# Side-chain swaps in a minibinder against a YbgC/FadM thioesterase

A tyrosine on an accessible β-strand marks this site, offering a binder both backbone hydrogen bonds and an aromatic ring to lean on. It belongs to the target, a YbgC/FadM family acyl-CoA thioesterase from Flammeovirgaceae. All structures and binding outcomes here are computed, and none is measured.

Target sequence: MEYRTSTTNIKVRSYHIDSYQHVNNMRYMEFLEEARWTHFEGNKTLETVAKSGVGFVIANYNIDYLYPASMDQTLEIKTSLAKMGKKSVVFKQEIFIKENQKQALSATVTLVSFDIKTQLPAEITEEMRAEIIK

Starting binder, 84 residues: GRDRRISADMRISRKPDGIEMELTARLRGKTYRMILKDRRVSFYDPDGKLLKSRPVPPELLKPGNNPFIYREHSLFVNLVSAQQ

Co-folded model of the target and the binder:
């Protein structure tokens, strides 16, 4: 099955840079999160999840840091679903540097679903599943 | 040539009394670990020797925050600066 890929652009600013003049590797997790939010801006996923009483939290990152990004570069973040389980969603995310076409990062990000009131694992509803795959 | 790539795996476990995290990073054939447990982040070298440990402010343990980037020059920065 092939899922939709979205693209999010983020400009690297001075406050992203560590003392070695490159983007701090842990900052990339923030860029990945922004891209996942943007991925769903064109459908009803966020609204449907908000009404469901089910939340999502990250259970795992698996990240390859391939090429460092620098100030003033534009990061193109490609985001797609990779897999859906009963209580989990896996994203595949890749970051490219627009200016030199180098791949900065490749990641899989696993989110797990939970009941907001009980904080126990919860299944992704058919309504949520239908919106997430759009 | 020298391999400058870093592969990292971060596992996050929610417990009734808090959150635990384990980050495993591989760089140039060596494996480094950072562990968040009992509101402390600890950094270990490839031989398992504790190199640094510091407490994490409670606000960084809330969902959505990353305790490994507490201040730009956190323990993880030391691990990945060899990429530069």
């Amino acid at each position: 099955m092939e899922y939709r890929t979205s693209t999010t652009n983020i400009k690297v600013r001075s406050y992203h840079i560590d003392s070695y003049q490159h983007v701090n590797n842990m900052r990339y997790m923030e860029f990945l999160e922004e891209a996942r939010w943007t991925h769903f801006e064109g459908n009803k996923t966020l609204e449907t999840v908000a009404k469901s009483g089910v939340g999502f939290v990250i259970a795992n990152y698996n990240i390859d840091y391939l090429y460092p990004a620098s100030m003033d570069q534009t990061l193109e973040i490609k985001t797609s679903l990779a897999k859906m389980g009963k209580k989990s969603v896996v994203f595949k995310q890749e970051i490219f540097i627009k200016e030199n076409q180098k791949q900065a990062l490749s990641a899989t990000v696993t989110l797990v679903s939970f009941d907001i009131k009980t904080q126990l694992p919860a299944e992704i509803t058919e309504e949520m599943r239908a919106e997430i795959i759009k | 040539g020298r391999d400058r790539r870093i592969s990292a795996d971060m596992r996050i476990s929610r417990k009734p009394d808090g959150i635990e995290m384990e980050l495993t990073a591989r760089l140039r054939g060596k494996t480094y670990r950072m562990i968040l447990k009992d509101r402390r982040v600890s950094f270990y070298d490839p031989d398992g020797k504790l190199l640094k440990s510091r407490p994490v402010p409670p606000e960084l343990l809330k969902p959505g925050n990353n305790p490994f980037i507490y201040r730009e020059h956190s323990l993880f920065v030391n691990l990945v600066s060899a990429q530069q």

In the starting model, the binder's first strand pairs with the target from Ala59 to that tyrosine, Tyr65. The binder's helix rests against target Ser19, Tyr20, Asn25, Met26 and Tyr65. Every swap is in the binder, and each mutant is built on and compared with the running best, initially the starting design.

## Mutant 1

Swapping arginine 5 to valine, alanine 8 to serine and isoleucine 12 to arginine is predicted to weaken binding greatly. Beforehand, binder Arg5 touches target Leu66, Ala8 pairs with target Ile63, and Ile12 lies against target Ile58. The mutant cannot be placed reliably, so its contacts are unknown. A charge at the hydrophobic contact of position 12 is a plausible cause, but no swap is isolated. All are dropped.

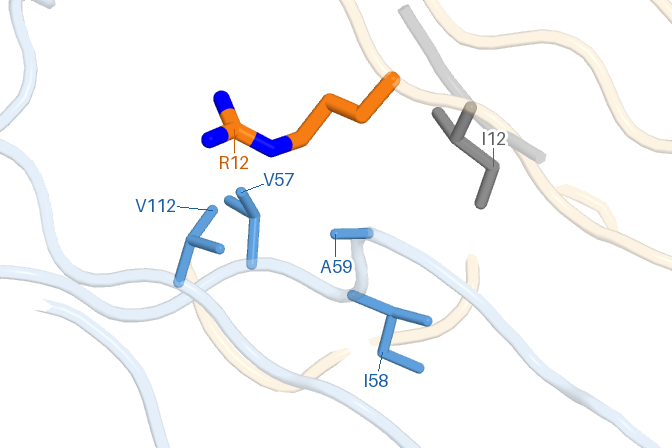
Isoleucine 12 to arginine, with the old side chain gray, the new one orange, and target Val57, Ile58, Ala59 and Val112 blue. These views use one predicted model apiece and draw its polar contacts as dashes; the text follows the consensus of the predictions, so the two can differ.

## Mutant 2

Glutamate 72 to glycine leaves predicted binding about the same. This helix position grazes target Ile17 and Asn24 before, and target Arg27 after, so the glutamate probably contributes little. Binder Leu23 and Phe76 lose some packing without evident cost. The swap is not kept.

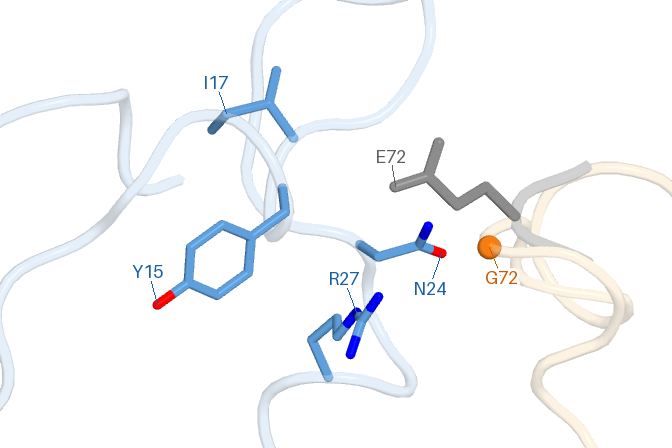
Glutamate 72 to glycine, near target Ile17, Asn24 and Arg27.

## Mutant 3

For arginine 11 to aspartate, the predicted effect is neutral. On the binder strand, arginine only brushes target Ala59 and Asn60, whereas aspartate hydrogen-bonds to that asparagine. The pose shifts and some packing on target Asn25 and Met26 disappears, perhaps cancelling the gain. The starting design remains the running best.

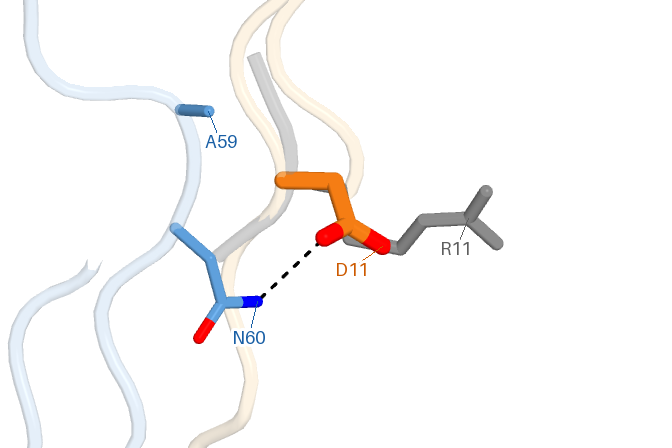
Arginine 11 to aspartate, beside target Ala59 and Asn60.

## Mutant 4

Histidine 73 to tyrosine is expected to help greatly. The histidine, on the binder helix, touches target Ser19, while the tyrosine settles against target Met29, Ile63 and Tyr65 in a shifted pose. Binder Tyr70 now reaches target Met29 and Glu30, and Arg14 bonds to the backbone of target Ile58, although binder Ile6, Met10 and Leu23 give up some packing. The benefit probably comes from reseating the helix on this hydrophobic patch. This mutant becomes the running best.

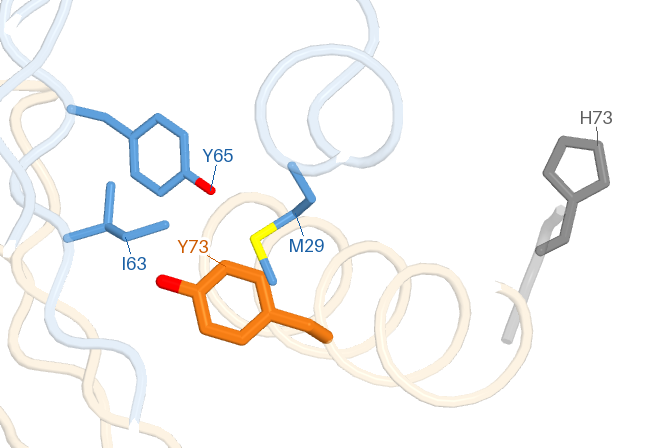
Histidine 73 to tyrosine, with the old binder laid onto the new pose beside target Met29, Ile63 and Tyr65.

## Mutant 5

Together, alanine 8 to valine and arginine 14 to tyrosine are predicted to strengthen binding. Both strand positions keep their hydrogen bonds to the target backbone. Val8 adds packing on target Tyr65, and Tyr14 covers target Ile58 as well as the Val57 that arginine already touches. Better burial of nonpolar surface may explain the gain, though the credit cannot be divided. Both swaps are carried forward.

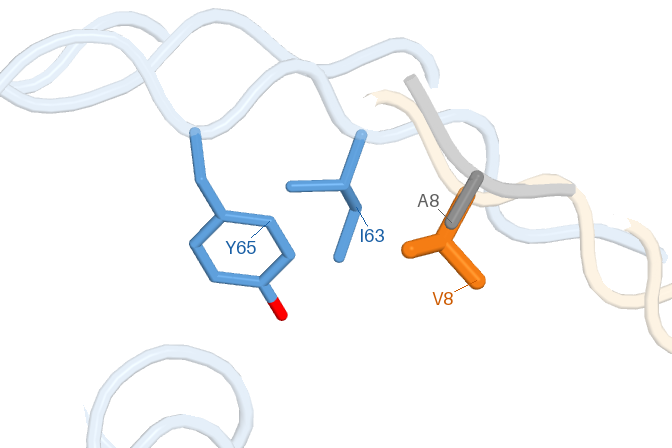
Alanine 8 to valine, beside target Ile63 and Tyr65.

## Mutant 6

Methionine 10 to asparagine with tyrosine 14 to tryptophan is expected to make little difference. Asn10 preserves the strand pairing and adds a hydrogen bond to target Tyr61, while Trp14 stays on target Val57 but stops packing on Ile58. Binder Ile69 and Tyr70 gain contacts as Val8 leaves target Tyr65, so the changes may balance. Neither swap is kept.

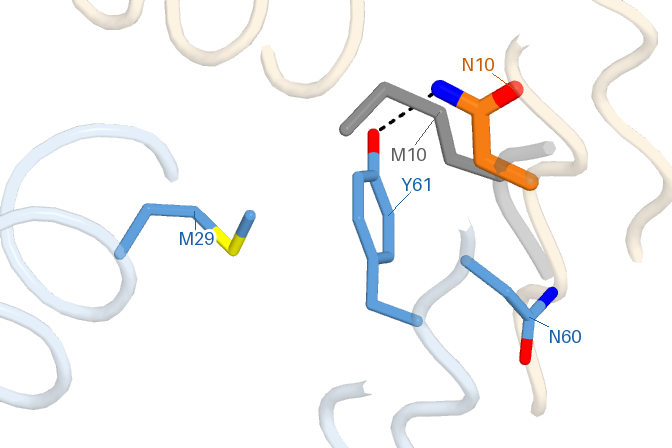
Methionine 10 to asparagine, near target Met29, Asn60 and Tyr61.

## Mutant 7

With isoleucine 12 to alanine, tyrosine 14 to arginine and arginine 71 to serine, the predicted effect is negative. Positions 12 and 14 retain their hydrogen bonds, but neither still packs on target Ile58. Helix position 71 has no lasting target contact in either form. Uncovering the target isoleucine is the likeliest cost, and the running best stands.

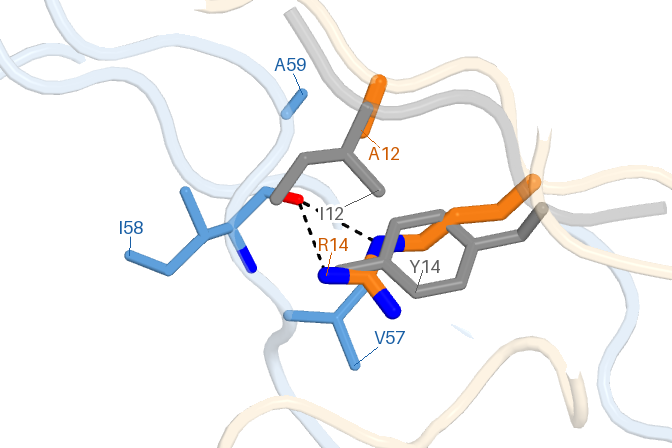
Tyrosine 14 to arginine and isoleucine 12 to alanine, along target Val57, Ile58 and Ala59.

## Mutant 8

Changing serine 7 to proline, aspartate 9 to valine and proline 63 to asparagine is expected to hurt badly. In the running best, Ser7 hydrogen-bonds to target Asp64 and Asp9 to target Asn60 and Asn62, while the binder's loop residue Pro63 skims target Gln119. No dependable pose emerges for the mutant. Neither new strand side chain can make those bonds, and proline tends to disrupt strands, so either swap could be responsible. All three are discarded.

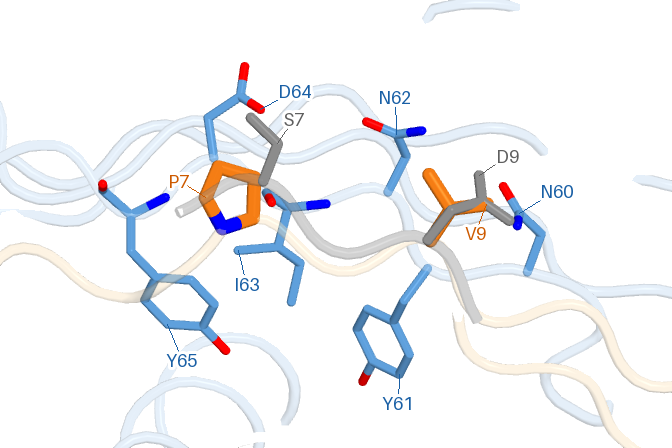
Aspartate 9 to valine and serine 7 to proline, with the mutant laid onto the earlier pose along target Asn60 to Tyr65.

## Mutant 9

Methionine 10 to arginine is predicted to weaken binding sharply. Arginine keeps the backbone bonds to target Asn60 and Tyr61 and still packs on the latter, but binder Ile12 and Tyr14 stop packing on target Ile58. The contacts only partly explain so large a drop. Since neutral asparagine is tolerated in mutant 6, the trouble may be a long, charged side chain in a sheltered spot. Methionine stays.

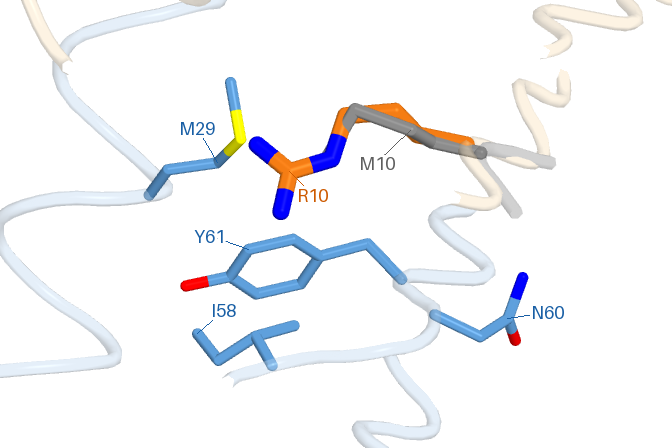
Methionine 10 to arginine, among target Met29, Ile58, Asn60 and Tyr61.

## Mutant 10

Arginine 5 to histidine, tyrosine 73 to alanine and valine 77 to asparagine are together expected to hurt. His5 keeps the loop's contact with target Leu66 and adds target Asp64, and Asn77 rests on target Asn25 as valine does. Ala73 still touches target Met29 but loses both packing and a hydrogen bond with target Tyr65. Lost bulk at position 73 is a reasonable suspect, although it is not tested alone. None is kept.

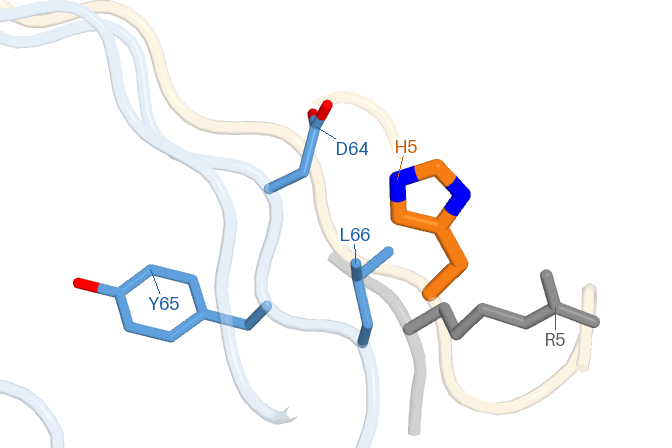
Arginine 5 to histidine, beside target Asp64, Tyr65 and Leu66.

## Mutant 11

For asparagine 65 to serine, tyrosine 73 to histidine and serine 81 to arginine, the predicted effect is positive. The binder's loop position 65 has no persistent contact before or after, and Arg81 only grazes target Tyr65. Unlike the starting histidine, His73 now makes the tyrosine's contacts with target Met29 and Tyr65, hydrogen bond included. Binder Ser74 gains target Asn24 and Asn25, and Tyr70 gains target Ile58.

How the helix sits may therefore matter more than which ring occupies position 73, but no single swap can claim the gain. All three enter the running best.

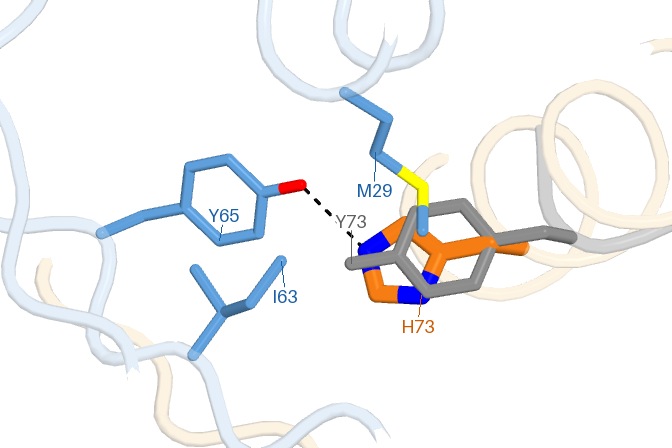
Tyrosine 73 to histidine, near target Met29, Ile63 and Tyr65.

## Mutant 12

Asparagine 66 to tyrosine has essentially no predicted effect. On the binder helix, asparagine hardly reaches target Glu33 and Ile58, whereas tyrosine packs on that isoleucine and bonds to its backbone. Binder Tyr70 loses its own contact there, suggesting that one ring simply replaces another. The swap is left out.

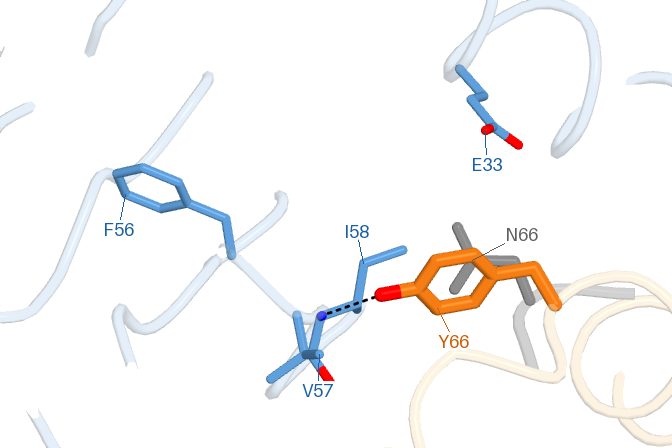
Asparagine 66 to tyrosine, near target Glu33, Phe56, Val57 and Ile58.

## Mutant 13

Pairing arginine 5 to leucine with histidine 73 to arginine has a strongly negative predicted effect. Leu5 keeps target Leu66 and adds target Pro68 and a backbone bond to target Tyr65. Arg73, however, finds no stable partner, the pose shifts, and binder Tyr70 loses its packing on target Met29 and Glu30 and its bond to Glu33. The hydrophobic patch probably accommodates a charge poorly, dislodging the helix. Both swaps are dropped.

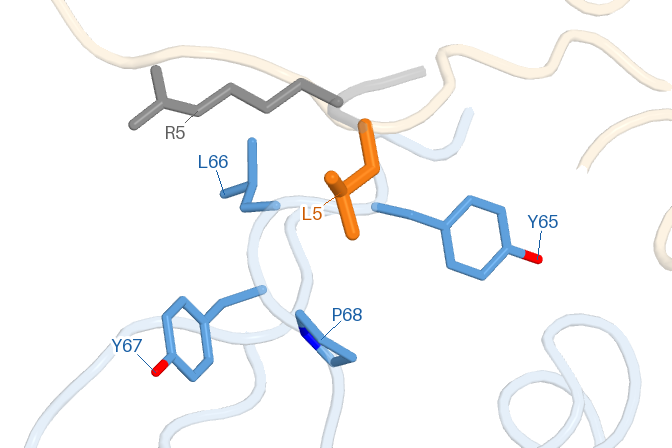
Arginine 5 to leucine, along target Tyr65, Leu66, Tyr67 and Pro68.

## Mutant 14

Isoleucine 6 to valine is expected neither to help nor to hurt. Both β-branched residues suit a strand, and both pair with and lean on target Tyr65. The extra carbon appears dispensable, but the running best keeps isoleucine.

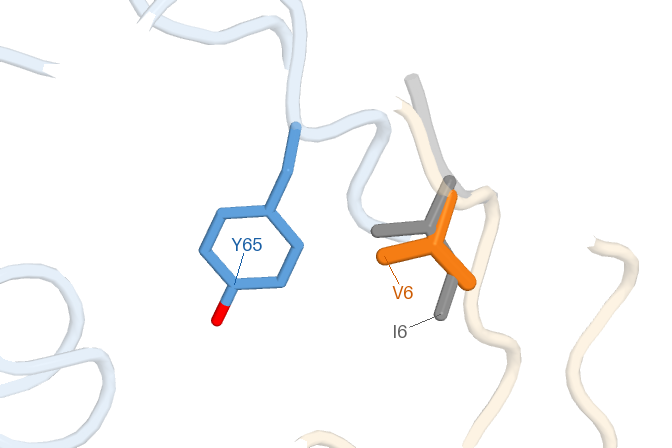
Isoleucine 6 to valine, beside target Tyr65.

## Mutant 15

After histidine 73 to leucine, predicted binding is about level. Leucine holds on to target Met29 but loses target Tyr65, which binder Val77 now touches, and Ser74 loses its bond to target Asn24. An uncharged side chain of moderate bulk seems sufficient here, even without a hydrogen bond. Histidine is retained.

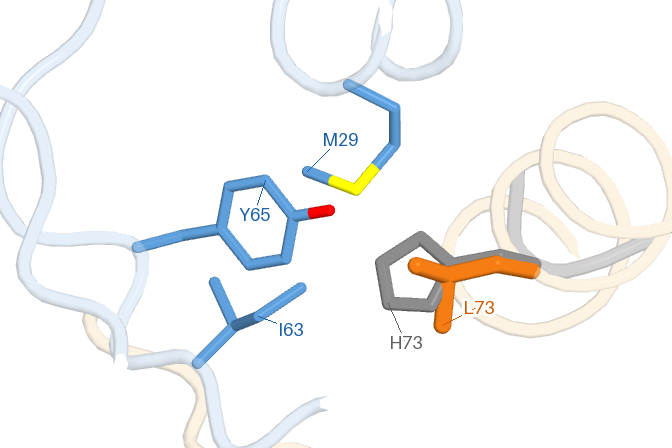
Histidine 73 to leucine, near target Met29, Ile63 and Tyr65.

## Mutant 16

Aspartate 9 to asparagine leaves predicted binding much as it is. The amide still hydrogen-bonds to target Asn60 and Asn62 and also packs on the latter, while binder Met10 loses a backbone bond to target Asn60. Position 9 apparently does not need a negative charge. The running best is unchanged.

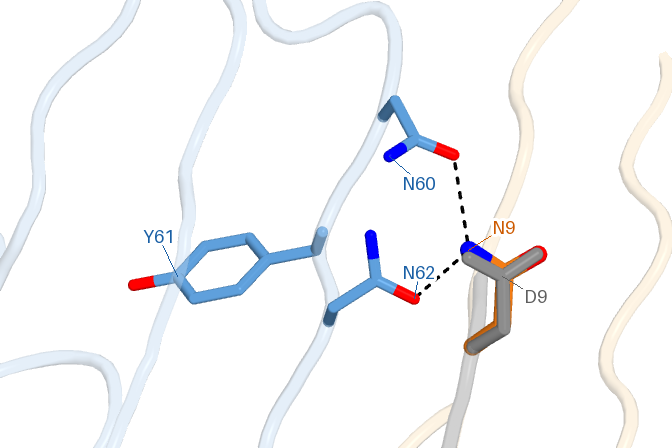
Aspartate 9 to asparagine, across from target Asn60, Tyr61 and Asn62.

## Mutant 17

Arginine 11 to lysine plus asparagine 66 to histidine gives no appreciable predicted change. Lysine, like arginine, merely skims target Ala59 and Asn60. His66 turns glancing contacts into a hydrogen bond with target Glu33 and packing on target Ile58. Binder Tyr70 already engages both, which may be why nothing is gained. Neither swap is adopted.

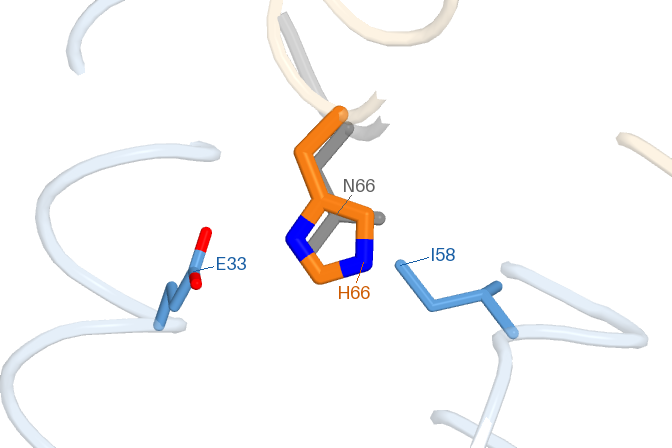
Asparagine 66 to histidine, near target Glu33 and Ile58.

## Mutant 18

Swapping valine 8 to methionine, tyrosine 70 to isoleucine and arginine 71 to tryptophan is predicted to weaken binding. Tyr70 spans target Met29, Glu30, Glu33, Ile58 and Tyr61, hydrogen-bonding to Glu33 and Tyr61. Isoleucine, shorter and without a hydroxyl, reaches only target Met26 and Met29. Met8 loses valine's packing on target Tyr65, and position 71 remains marginal. Losing Tyr70 probably costs most, though position 8 may contribute. None is kept.

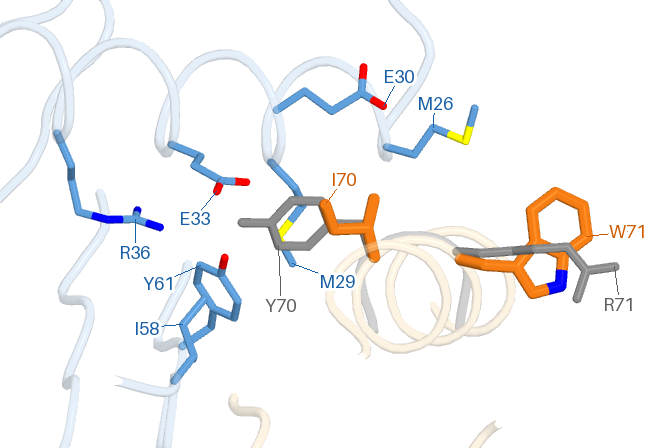
Tyrosine 70 to isoleucine and arginine 71 to tryptophan, near target Met26, Met29, Glu30, Glu33, Ile58 and Tyr61.

## The overall best

Mutant 11 is the overall best, with a confidently modelled interface and far stronger predicted binding than the start. Its net swaps are alanine 8 to valine, arginine 14 to tyrosine, asparagine 65 to serine and serine 81 to arginine.

Final sequence: GRDRRISVDMRISYKPDGIEMELTARLRGKTYRMILKDRRVSFYDPDGKLLKSRPVPPELLKPGSNPFIYREHSLFVNLVRAQQ

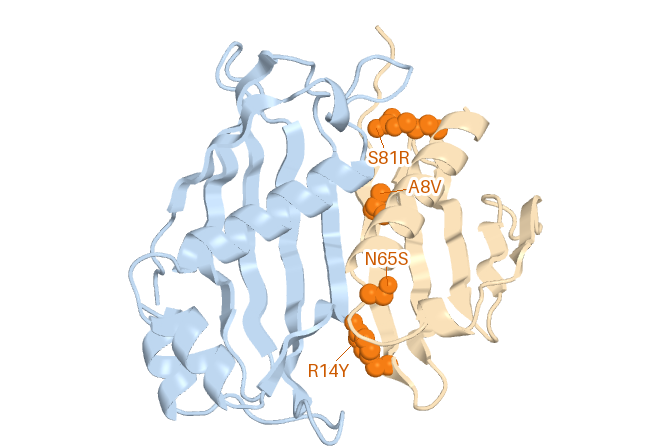
The final complex, with the target pale blue, the binder pale orange and the side chains that differ from the start as orange spheres.

## What this target wants

The predictions favor a binder strand paired with target Ala59 through Tyr65. Along it, they favor branched hydrophobic residues at positions 6 and 8 against target Tyr65, hydrogen-bonding side chains at 7 and 9, and an uncharged residue at 10. Isoleucine at 12 and an aromatic ring at 14 cover the target's Val57 to Ala59 stretch.

On the binder helix, they favor tyrosine at 70, bonded to target Glu33 and Tyr61, and histidine, tyrosine or leucine at 73 over target Met29. Ser74 and Val77 add support around target Asn25, whereas extra contacts from binder positions 11 and 66 bring no predicted benefit.

The clearest thing to avoid is arginine at 10. Combined swaps also argue, less directly, against arginine or alanine at 12 and 73, proline at 7, valine at 9, and giving up Tyr70.